Design review of a minibinder against the Bacillus SCP2 sterol-binding domain-containing protein

Target sequence: MSIFEPFIVSFNQKSHLHSLVRHAPLQVCIDTEKGVYFLSIENEVAHAPQQLNSINEGSDTVTISTSYNSALELLYGKIKLREAQTQQLLTISGSLRATLLLEAILFLAKPDEQCA

Starting binder sequence: PSLEEVLEMIKESLGNPEFAFRVFEFMNREGSDEDFEKLKKMDPKGGALERMVDKAIEGYERKLKEIKANN

Predicted structure:
Amino acid sequence: MSIFEPFIVSFNQKSHLHSLVRHAPLQVCIDTEKGVYFLSIENEVAHAPQQLNSINEGSDTVTISTSYNSALELLYGKIKLREAQTQQLLTISGSLRATLLLEAILFLAKPDEQCA
Amino acid sequence: PSLEEVLEMIKESLGNPEFAFRVFEFMNREGSDEDFEKLKKMDPKGGALERMVDKAIEGYERKLKEIKANN
């Protein structure tokens, strides 16, 4: 099961955010001690491709190296991407445009706190 | 618009979170990686680009909370 699955469900339901990625597709790789996880956002749809799939030939890939627990905090909106970077909880590789876009969608599409 | 015009929109947006979101949308629609780098260099002390993104997030999140509270 992908670490991205709760984010994917939330993002795909929050159609107000899709205009941010309509013309700016994004690929993300999070490398943790528990595994490498992939997210692809294209055609306004987020999905988690298989870890063995080589889909990162696009120029818009953001690679994050962090702990599994920090990745969860990031994906649940407990911390913003640049805040985590400043606290040295992760390292980021990617363009400025893609990094800023990723920060916005990760925080804004965080899963809702109420699931009942 | 020229990059100078975009930078002025970014600076104006710092006082209006809803406008900041629209500016950020526009930039992700029309802007390249190079455009973002140039905009950052045009205001290095102010950090206007990064602050505009912060404002866009803030404004959008407040709007979502208002929508949930009214529903």

All structures and rankings here come from computed predictions of the interface, and none reflects a measured affinity.

The first variant changes the binder's glutamate 25 to aspartate and phenylalanine 36 to leucine, and it ranks far worse. Phe36, on helix 3, lies against the target's Leu96, Arg97 and Leu100, whereas leucine reaches only Arg97. On helix 2, Asp25 keeps the hydrogen bond to the target's Ser19 but loses the packing. Both shorter side chains cover less surface, so either could be responsible.

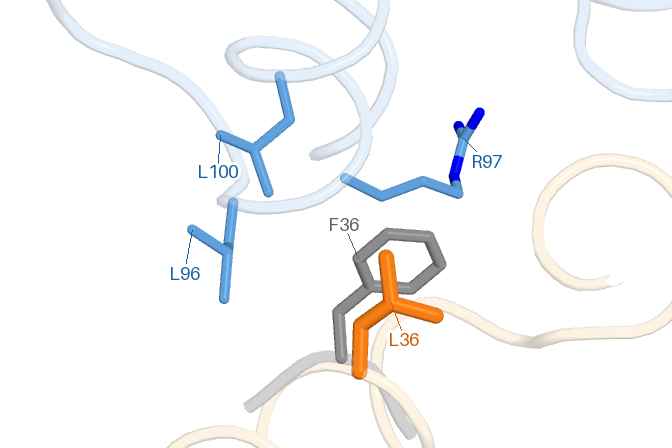
Phenylalanine 36 to leucine beside the target's Leu96, Arg97 and Leu100, with the old side chain gray, the new one orange and target residues blue. Throughout, dashed lines are the polar contacts of just the one model drawn; the description keeps to bonds found in a majority of the models.

Changing phenylalanine 21 to histidine, asparagine 28 to aspartate and phenylalanine 36 to valine also ranks far worse. On helix 2, His21 lets go of the target's Leu20, while Asp28 gains hydrogen bonds to the target backbone from Arg22 to Ala24. Val36 falls short of the target's Leu100. The new polar contacts apparently cannot make up for the lost hydrophobic cover.

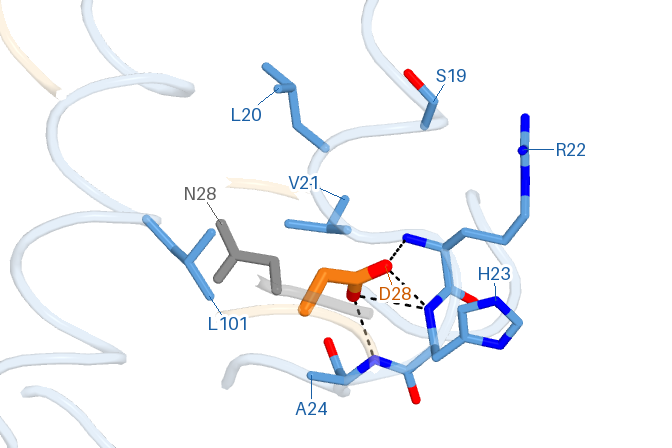
Asparagine 28 to aspartate, with the target's Ser19 through Ala24 and Leu101.

With glutamate 25 to threonine, aspartate 33 to tryptophan and valine 53 to isoleucine, the design ranks far worse. Asp33, on helix 3, makes a hydrogen bond to the target's Ser95 and a salt bridge with Arg97, and tryptophan gives up both. Thr25 loses its hydrogen bond too, while Ile53 on helix 4 still meets the target's Leu100. The missing polar contacts are a plausible cause.

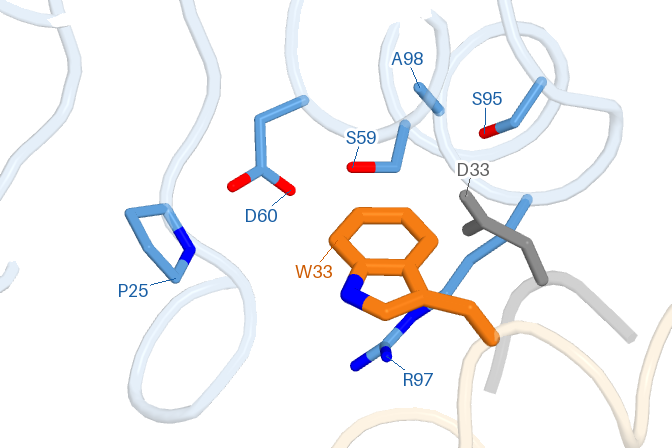
Aspartate 33 to tryptophan, near the target's Asp60, Ser95 and Arg97.

A variant pairing glutamate 25 to arginine with isoleucine 57 to arginine ranks far worse. No reliable bound arrangement is predicted, so the new contacts are unknown. Ile57, on helix 4, normally rests on the target's Ala104, Phe107 and Leu108, a nonpolar patch likely to be a poor home for a charge.

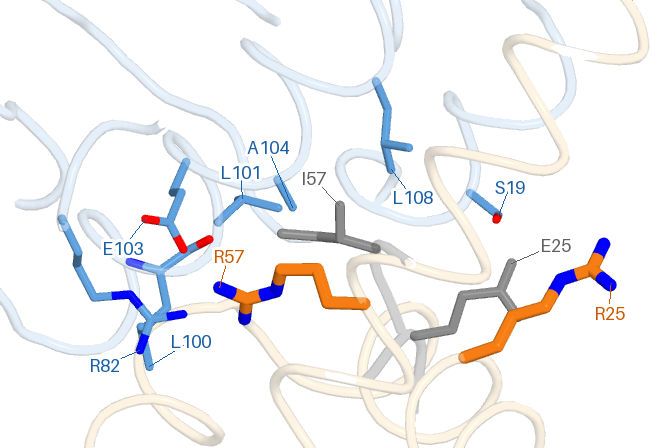
Isoleucine 57 to arginine and glutamate 25 to arginine, overlaid on the earlier pose near the target's Ser19, Ala104 and Leu108.

Glutamate 25 to arginine, now with glutamate 61 to glycine, ranks about the same. Arg25 lies along the target's Ser19 and Leu20 without the hydrogen bond, and Gly61 on helix 4 forfeits the salt bridge to the target's Lys110. Neither polar contact seems essential, which points to Arg57 as the likelier problem in the previous variant.

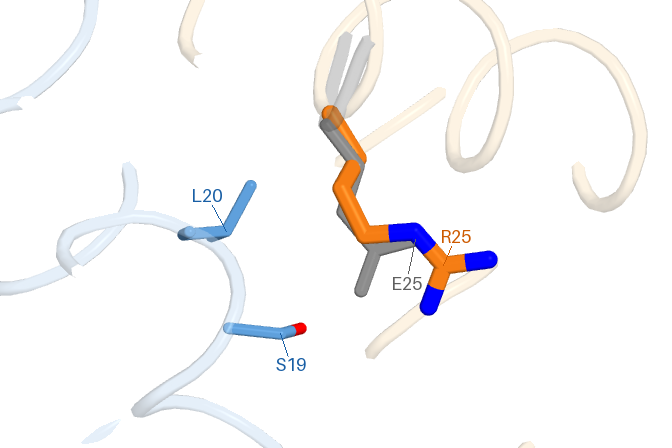
Glutamate 25 to arginine, beside the target's Ser19 and Leu20.

Proline 1 to methionine, asparagine 16 to aspartate and phenylalanine 36 to tyrosine together rank better, and all three enter the working design. The first two sit in loops with no lasting hold on the target. Tyr36 preserves an aromatic ring against the target's Leu96, Arg97 and Leu100, as before, so the contacts do not explain the gain.

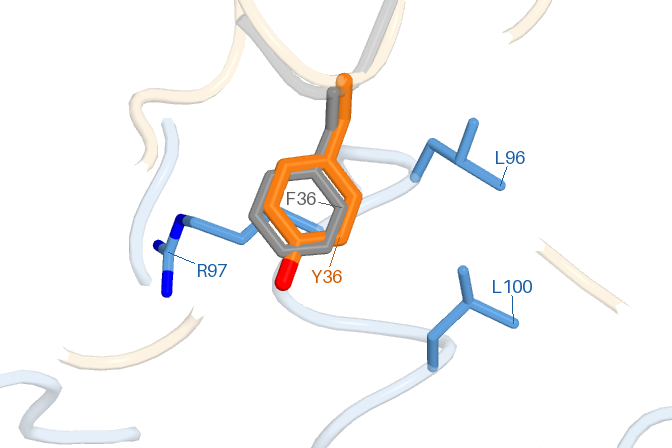
Phenylalanine 36 to tyrosine, with the target's Leu96, Arg97 and Leu100.

The ranking holds about level with phenylalanine 21 to lysine and tyrosine 36 to phenylalanine. Lys21 leaves the target's Leu20, but the binder's Glu25 and Tyr60 now touch it, perhaps compensating. Phe36 retains the target's Arg97 and Leu100. The ring at position 21 appears dispensable here.

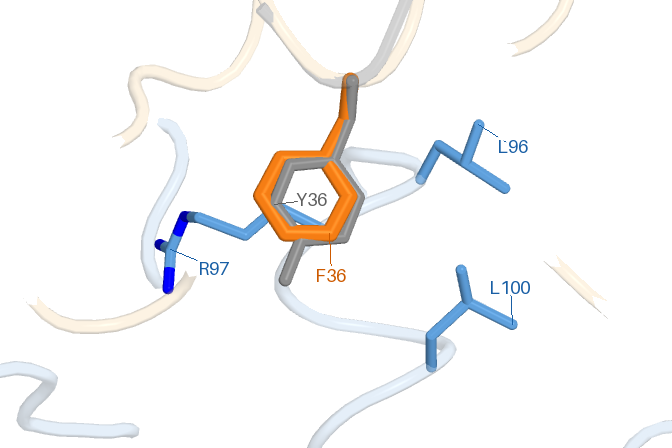
Tyrosine 36 to phenylalanine, against the target's Leu96, Arg97 and Leu100.

Combining glutamate 25 to arginine, tyrosine 36 to phenylalanine and isoleucine 57 to lysine ranks far worse. The binder shifts on the target, Arg25 makes no stable contact, and Phe36 loses the target's Arg97. Lys57 still touches the nonpolar patch and forms a salt bridge with the target's Glu103, but it also approaches the like-charged Lys80. Since the other two edits are tolerated elsewhere, the charge at 57 is the main suspect.

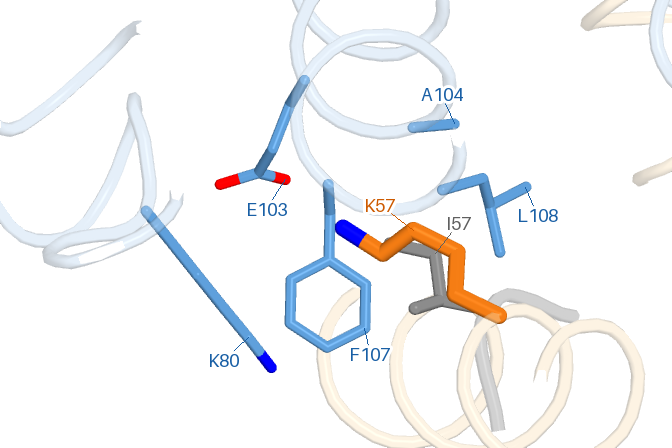
Isoleucine 57 to lysine, among the target's Lys80, Glu103, Ala104, Phe107 and Leu108.

Two edits on helix 4, glutamate 50 to leucine and tyrosine 60 to methionine, rank better and join the working design. Position 50 moves from the target's Arg82 to Leu100, a natural partner for leucine. Met60 gives up tyrosine's hydrogen bonds but keeps contact with the target's His16, Leu17 and Leu108, while the binder's Lys63 and Leu64 newly reach His16 and Leu108, respectively. A flexible methionine may let the helix settle closer, though neither edit is tested alone.

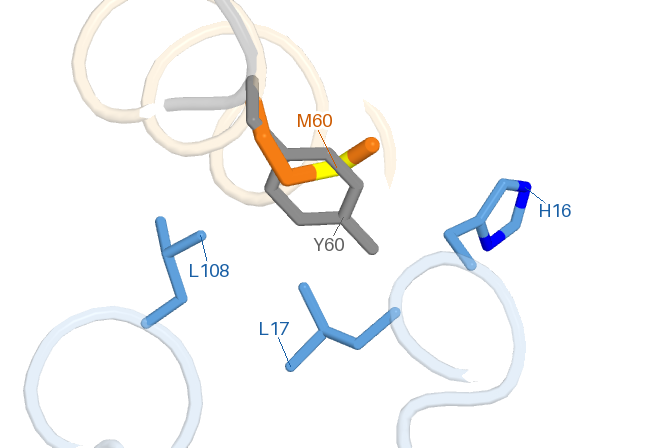
Tyrosine 60 to methionine, with the target's His16, Leu17 and Leu108.

Phenylalanine 19 to tyrosine with tyrosine 36 to phenylalanine leaves the ranking essentially unchanged. Position 19, on helix 2, stays clear of the target, and Phe36 meets the same target residues as tyrosine. This suggests that the ring matters more than its hydroxyl.

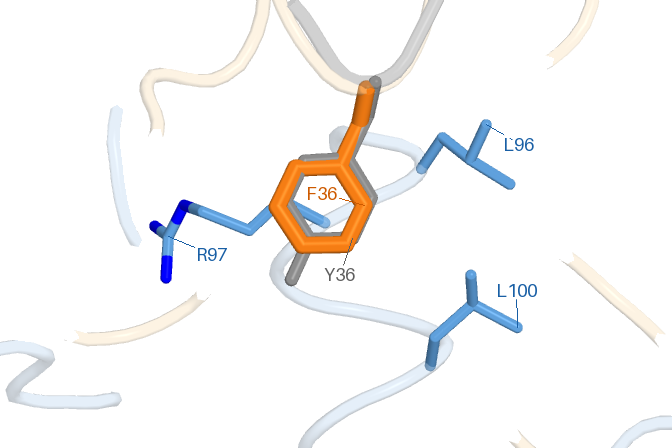
Tyrosine 36 to phenylalanine, shown with the target's Leu96, Arg97 and Leu100.

A variant carrying glutamate 25 to glutamine, glutamate 61 to glutamine and lysine 63 to valine ranks far worse. The prediction finds no dependable placement for it. The original side chains touch the target's Ser19, Lys110 and His16, respectively. Both glutamates have been replaced together without harm, so suspicion falls on valine, which favors helices less than lysine does, but the cause remains unresolved.

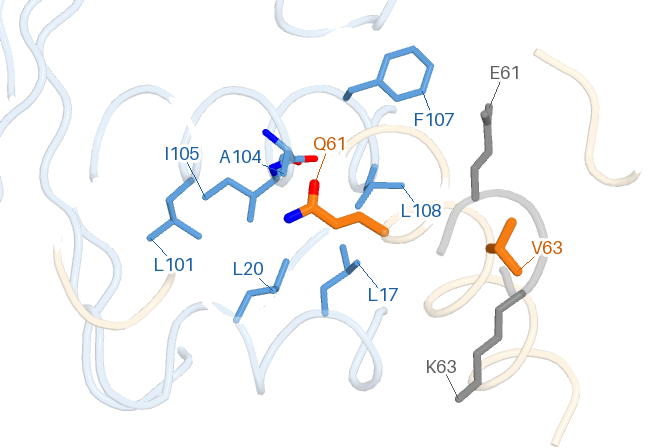
Glutamate 61 to glutamine and lysine 63 to valine, overlaid on the earlier pose near the target's Leu17, Phe107 and Leu108.

The design ranks worse with phenylalanine 24 to isoleucine, methionine 60 to valine and isoleucine 67 to histidine. Ile24, on helix 2, keeps the target's Leu20 but loses Ala104. Val60 reaches only the target's Leu108, and His67, further along helix 4, drops the contact with the target's His16. The binder's Lys63 and Leu64 also disengage, so thinner packing probably accounts for the decline.

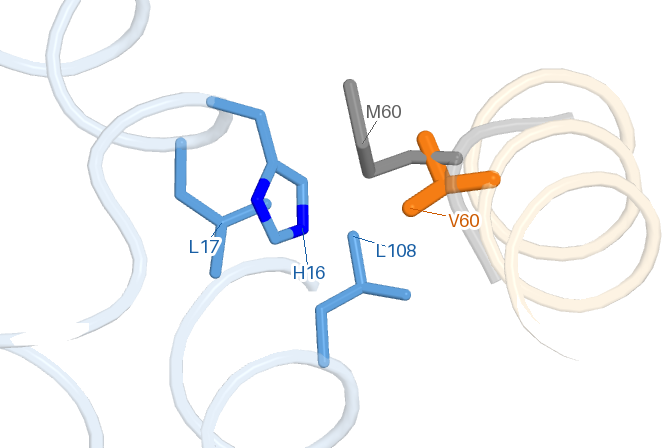
Methionine 60 to valine, beside the target's His16, Leu17 and Leu108.

Aspartate 33 to glutamate, lysine 40 to methionine and leucine 50 to phenylalanine rank about even with the working design. Glu33 exchanges the salt bridge for hydrogen bonds to the target backbone at Leu96 and Arg97. Met40, on helix 3, touches the target's Leu96 as lysine does, and Phe50 spreads across the target's Arg82, Leu96 and Leu100. The added bulk fits but brings no evident benefit.

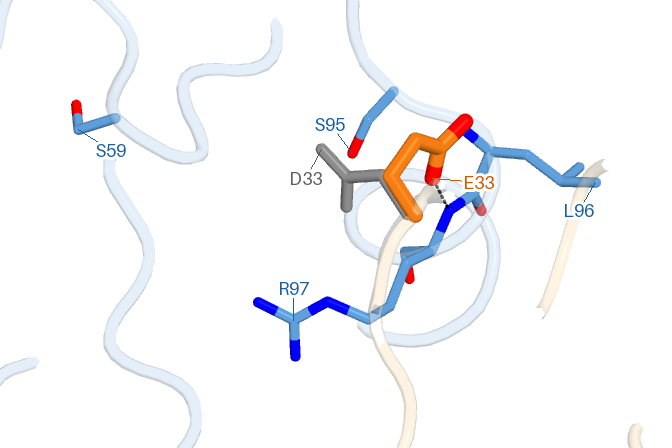
Aspartate 33 to glutamate, near the target's Ser95, Leu96 and Arg97.

Introducing phenylalanine 21 to tyrosine, asparagine 28 to leucine and valine 53 to tyrosine ranks worse. Tyr21 stays on the target's Leu20, and Leu28 settles against Leu20, Ala24 and Leu101, which asparagine only grazes. Tyr53 extends beyond the target's Leu100 to hydrogen-bond with Glu103 and nearby backbone, while the binder's Phe24 loses the target's Ala104. The larger side chains may disturb the fit despite their extra contacts.

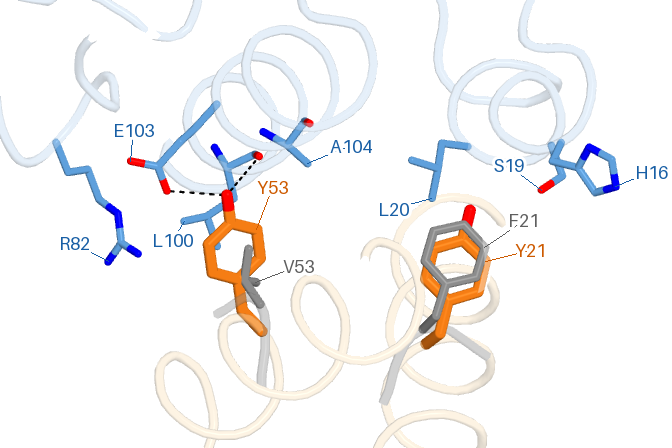
Valine 53 to tyrosine and phenylalanine 21 to tyrosine, with the target's Leu20, Arg82, Leu100, Glu103 and Ala104.

Glutamate 25 to valine plus asparagine 28 to tyrosine ranks worse as well. Val25 touches the target's Ser19 without a hydrogen bond, and Tyr28 lies against the target's Ala24, Arg97 and Leu101. Arginine at 25 is tolerated without that bond, so the contacts give no clear explanation. Bulk at 28 or a branched residue in the helix at 25 could be the cost.

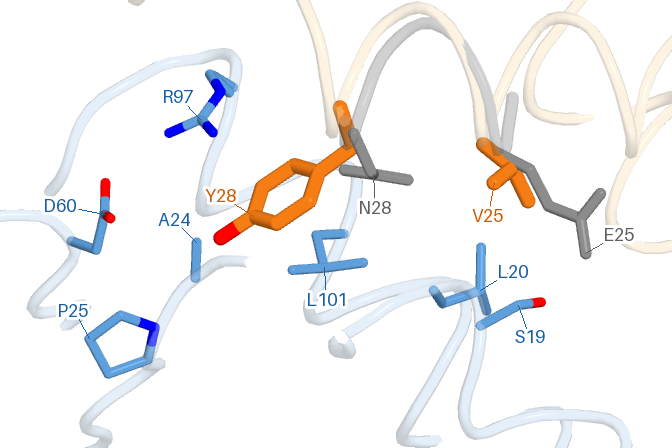
Asparagine 28 to tyrosine and glutamate 25 to valine, near the target's Ser19, Ala24, Arg97 and Leu101.

Little changes in the ranking with glutamate 37 to methionine, glutamate 61 to methionine and lysine 68 to arginine. Met37, on helix 3, firms up a glancing contact with the target's Leu96. Met61 trades the salt bridge with the target's Lys110 for contact with Leu108, and Arg68, near the end of helix 4, pairs with the target's Asp112. The binder's Asp33 loses its salt bridge, so gains and losses may cancel.

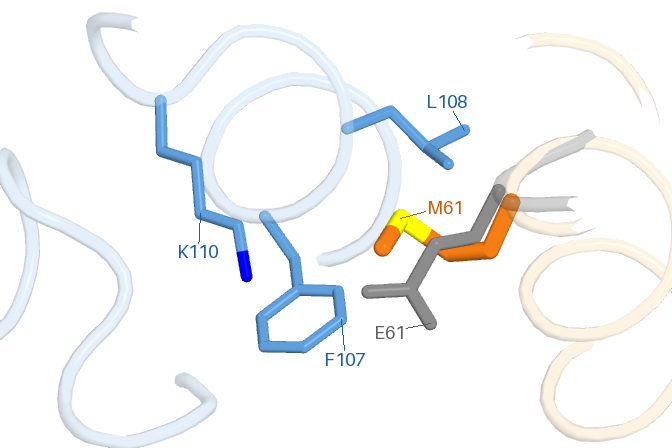
Glutamate 61 to methionine, with the target's Phe107, Leu108 and Lys110.

Aspartate 33 to glutamate with leucine 50 to proline also ranks about the same. Glu33 keeps the hydrogen bond to the target's Ser95 but loses the salt bridge and nears the like-charged Asp60. Pro50 leaves the target's Leu100 and makes a backbone hydrogen bond to Arg82. The binder's Leu49 takes over on Leu100, which may explain the tolerance.

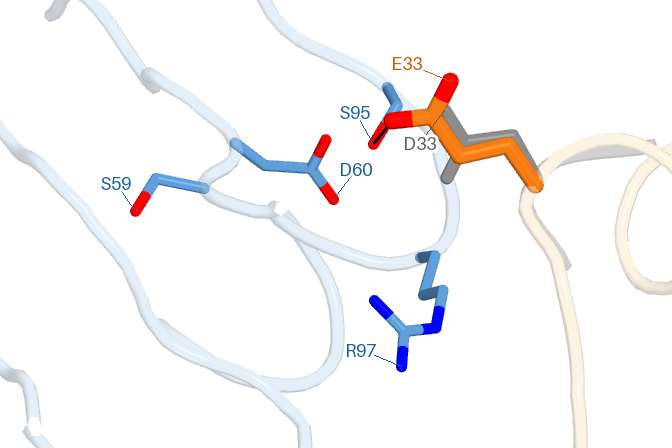
Aspartate 33 to glutamate, beside the target's Asp60, Ser95 and Arg97.

The best design overall is the working design carrying Met1, Asp16, Tyr36, Leu50 and Met60. It ranks far better than the start, and its interface is predicted with confidence.

Final binder sequence: MSLEEVLEMIKESLGDPEFAFRVFEFMNREGSDEDYEKLKKMDPKGGALLRMVDKAIEGMERKLKEIKANN

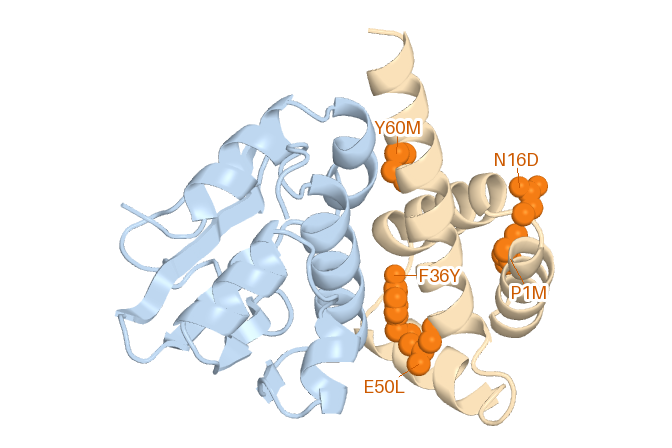
The whole final complex, with the target pale blue, the binder pale orange and side chains that differ from the start as orange spheres.

The predictions favor a binder that covers this target's nonpolar surface with well-fitted side chains. That means an aromatic ring at binder position 36 over the target's Leu96, Arg97 and Leu100, isoleucine at 57 against Ala104, Phe107 and Leu108, and a long nonpolar side chain such as methionine at 60 reaching His16, Leu17 and Leu108. On the binder, Phe24, Val53, Lys63 and Ile67 are worth keeping, along with an acidic residue at 33, while positions 50 and 61 accept varied chemistry.

Because every variant combines edits, the cautions are inferences. The predictions disfavor positive charge at 57, smaller side chains at 24, 36 and 60, and large ones at 28, 33 and 53. Extra hydrogen bonds or salt bridges do not by themselves improve the predicted interface.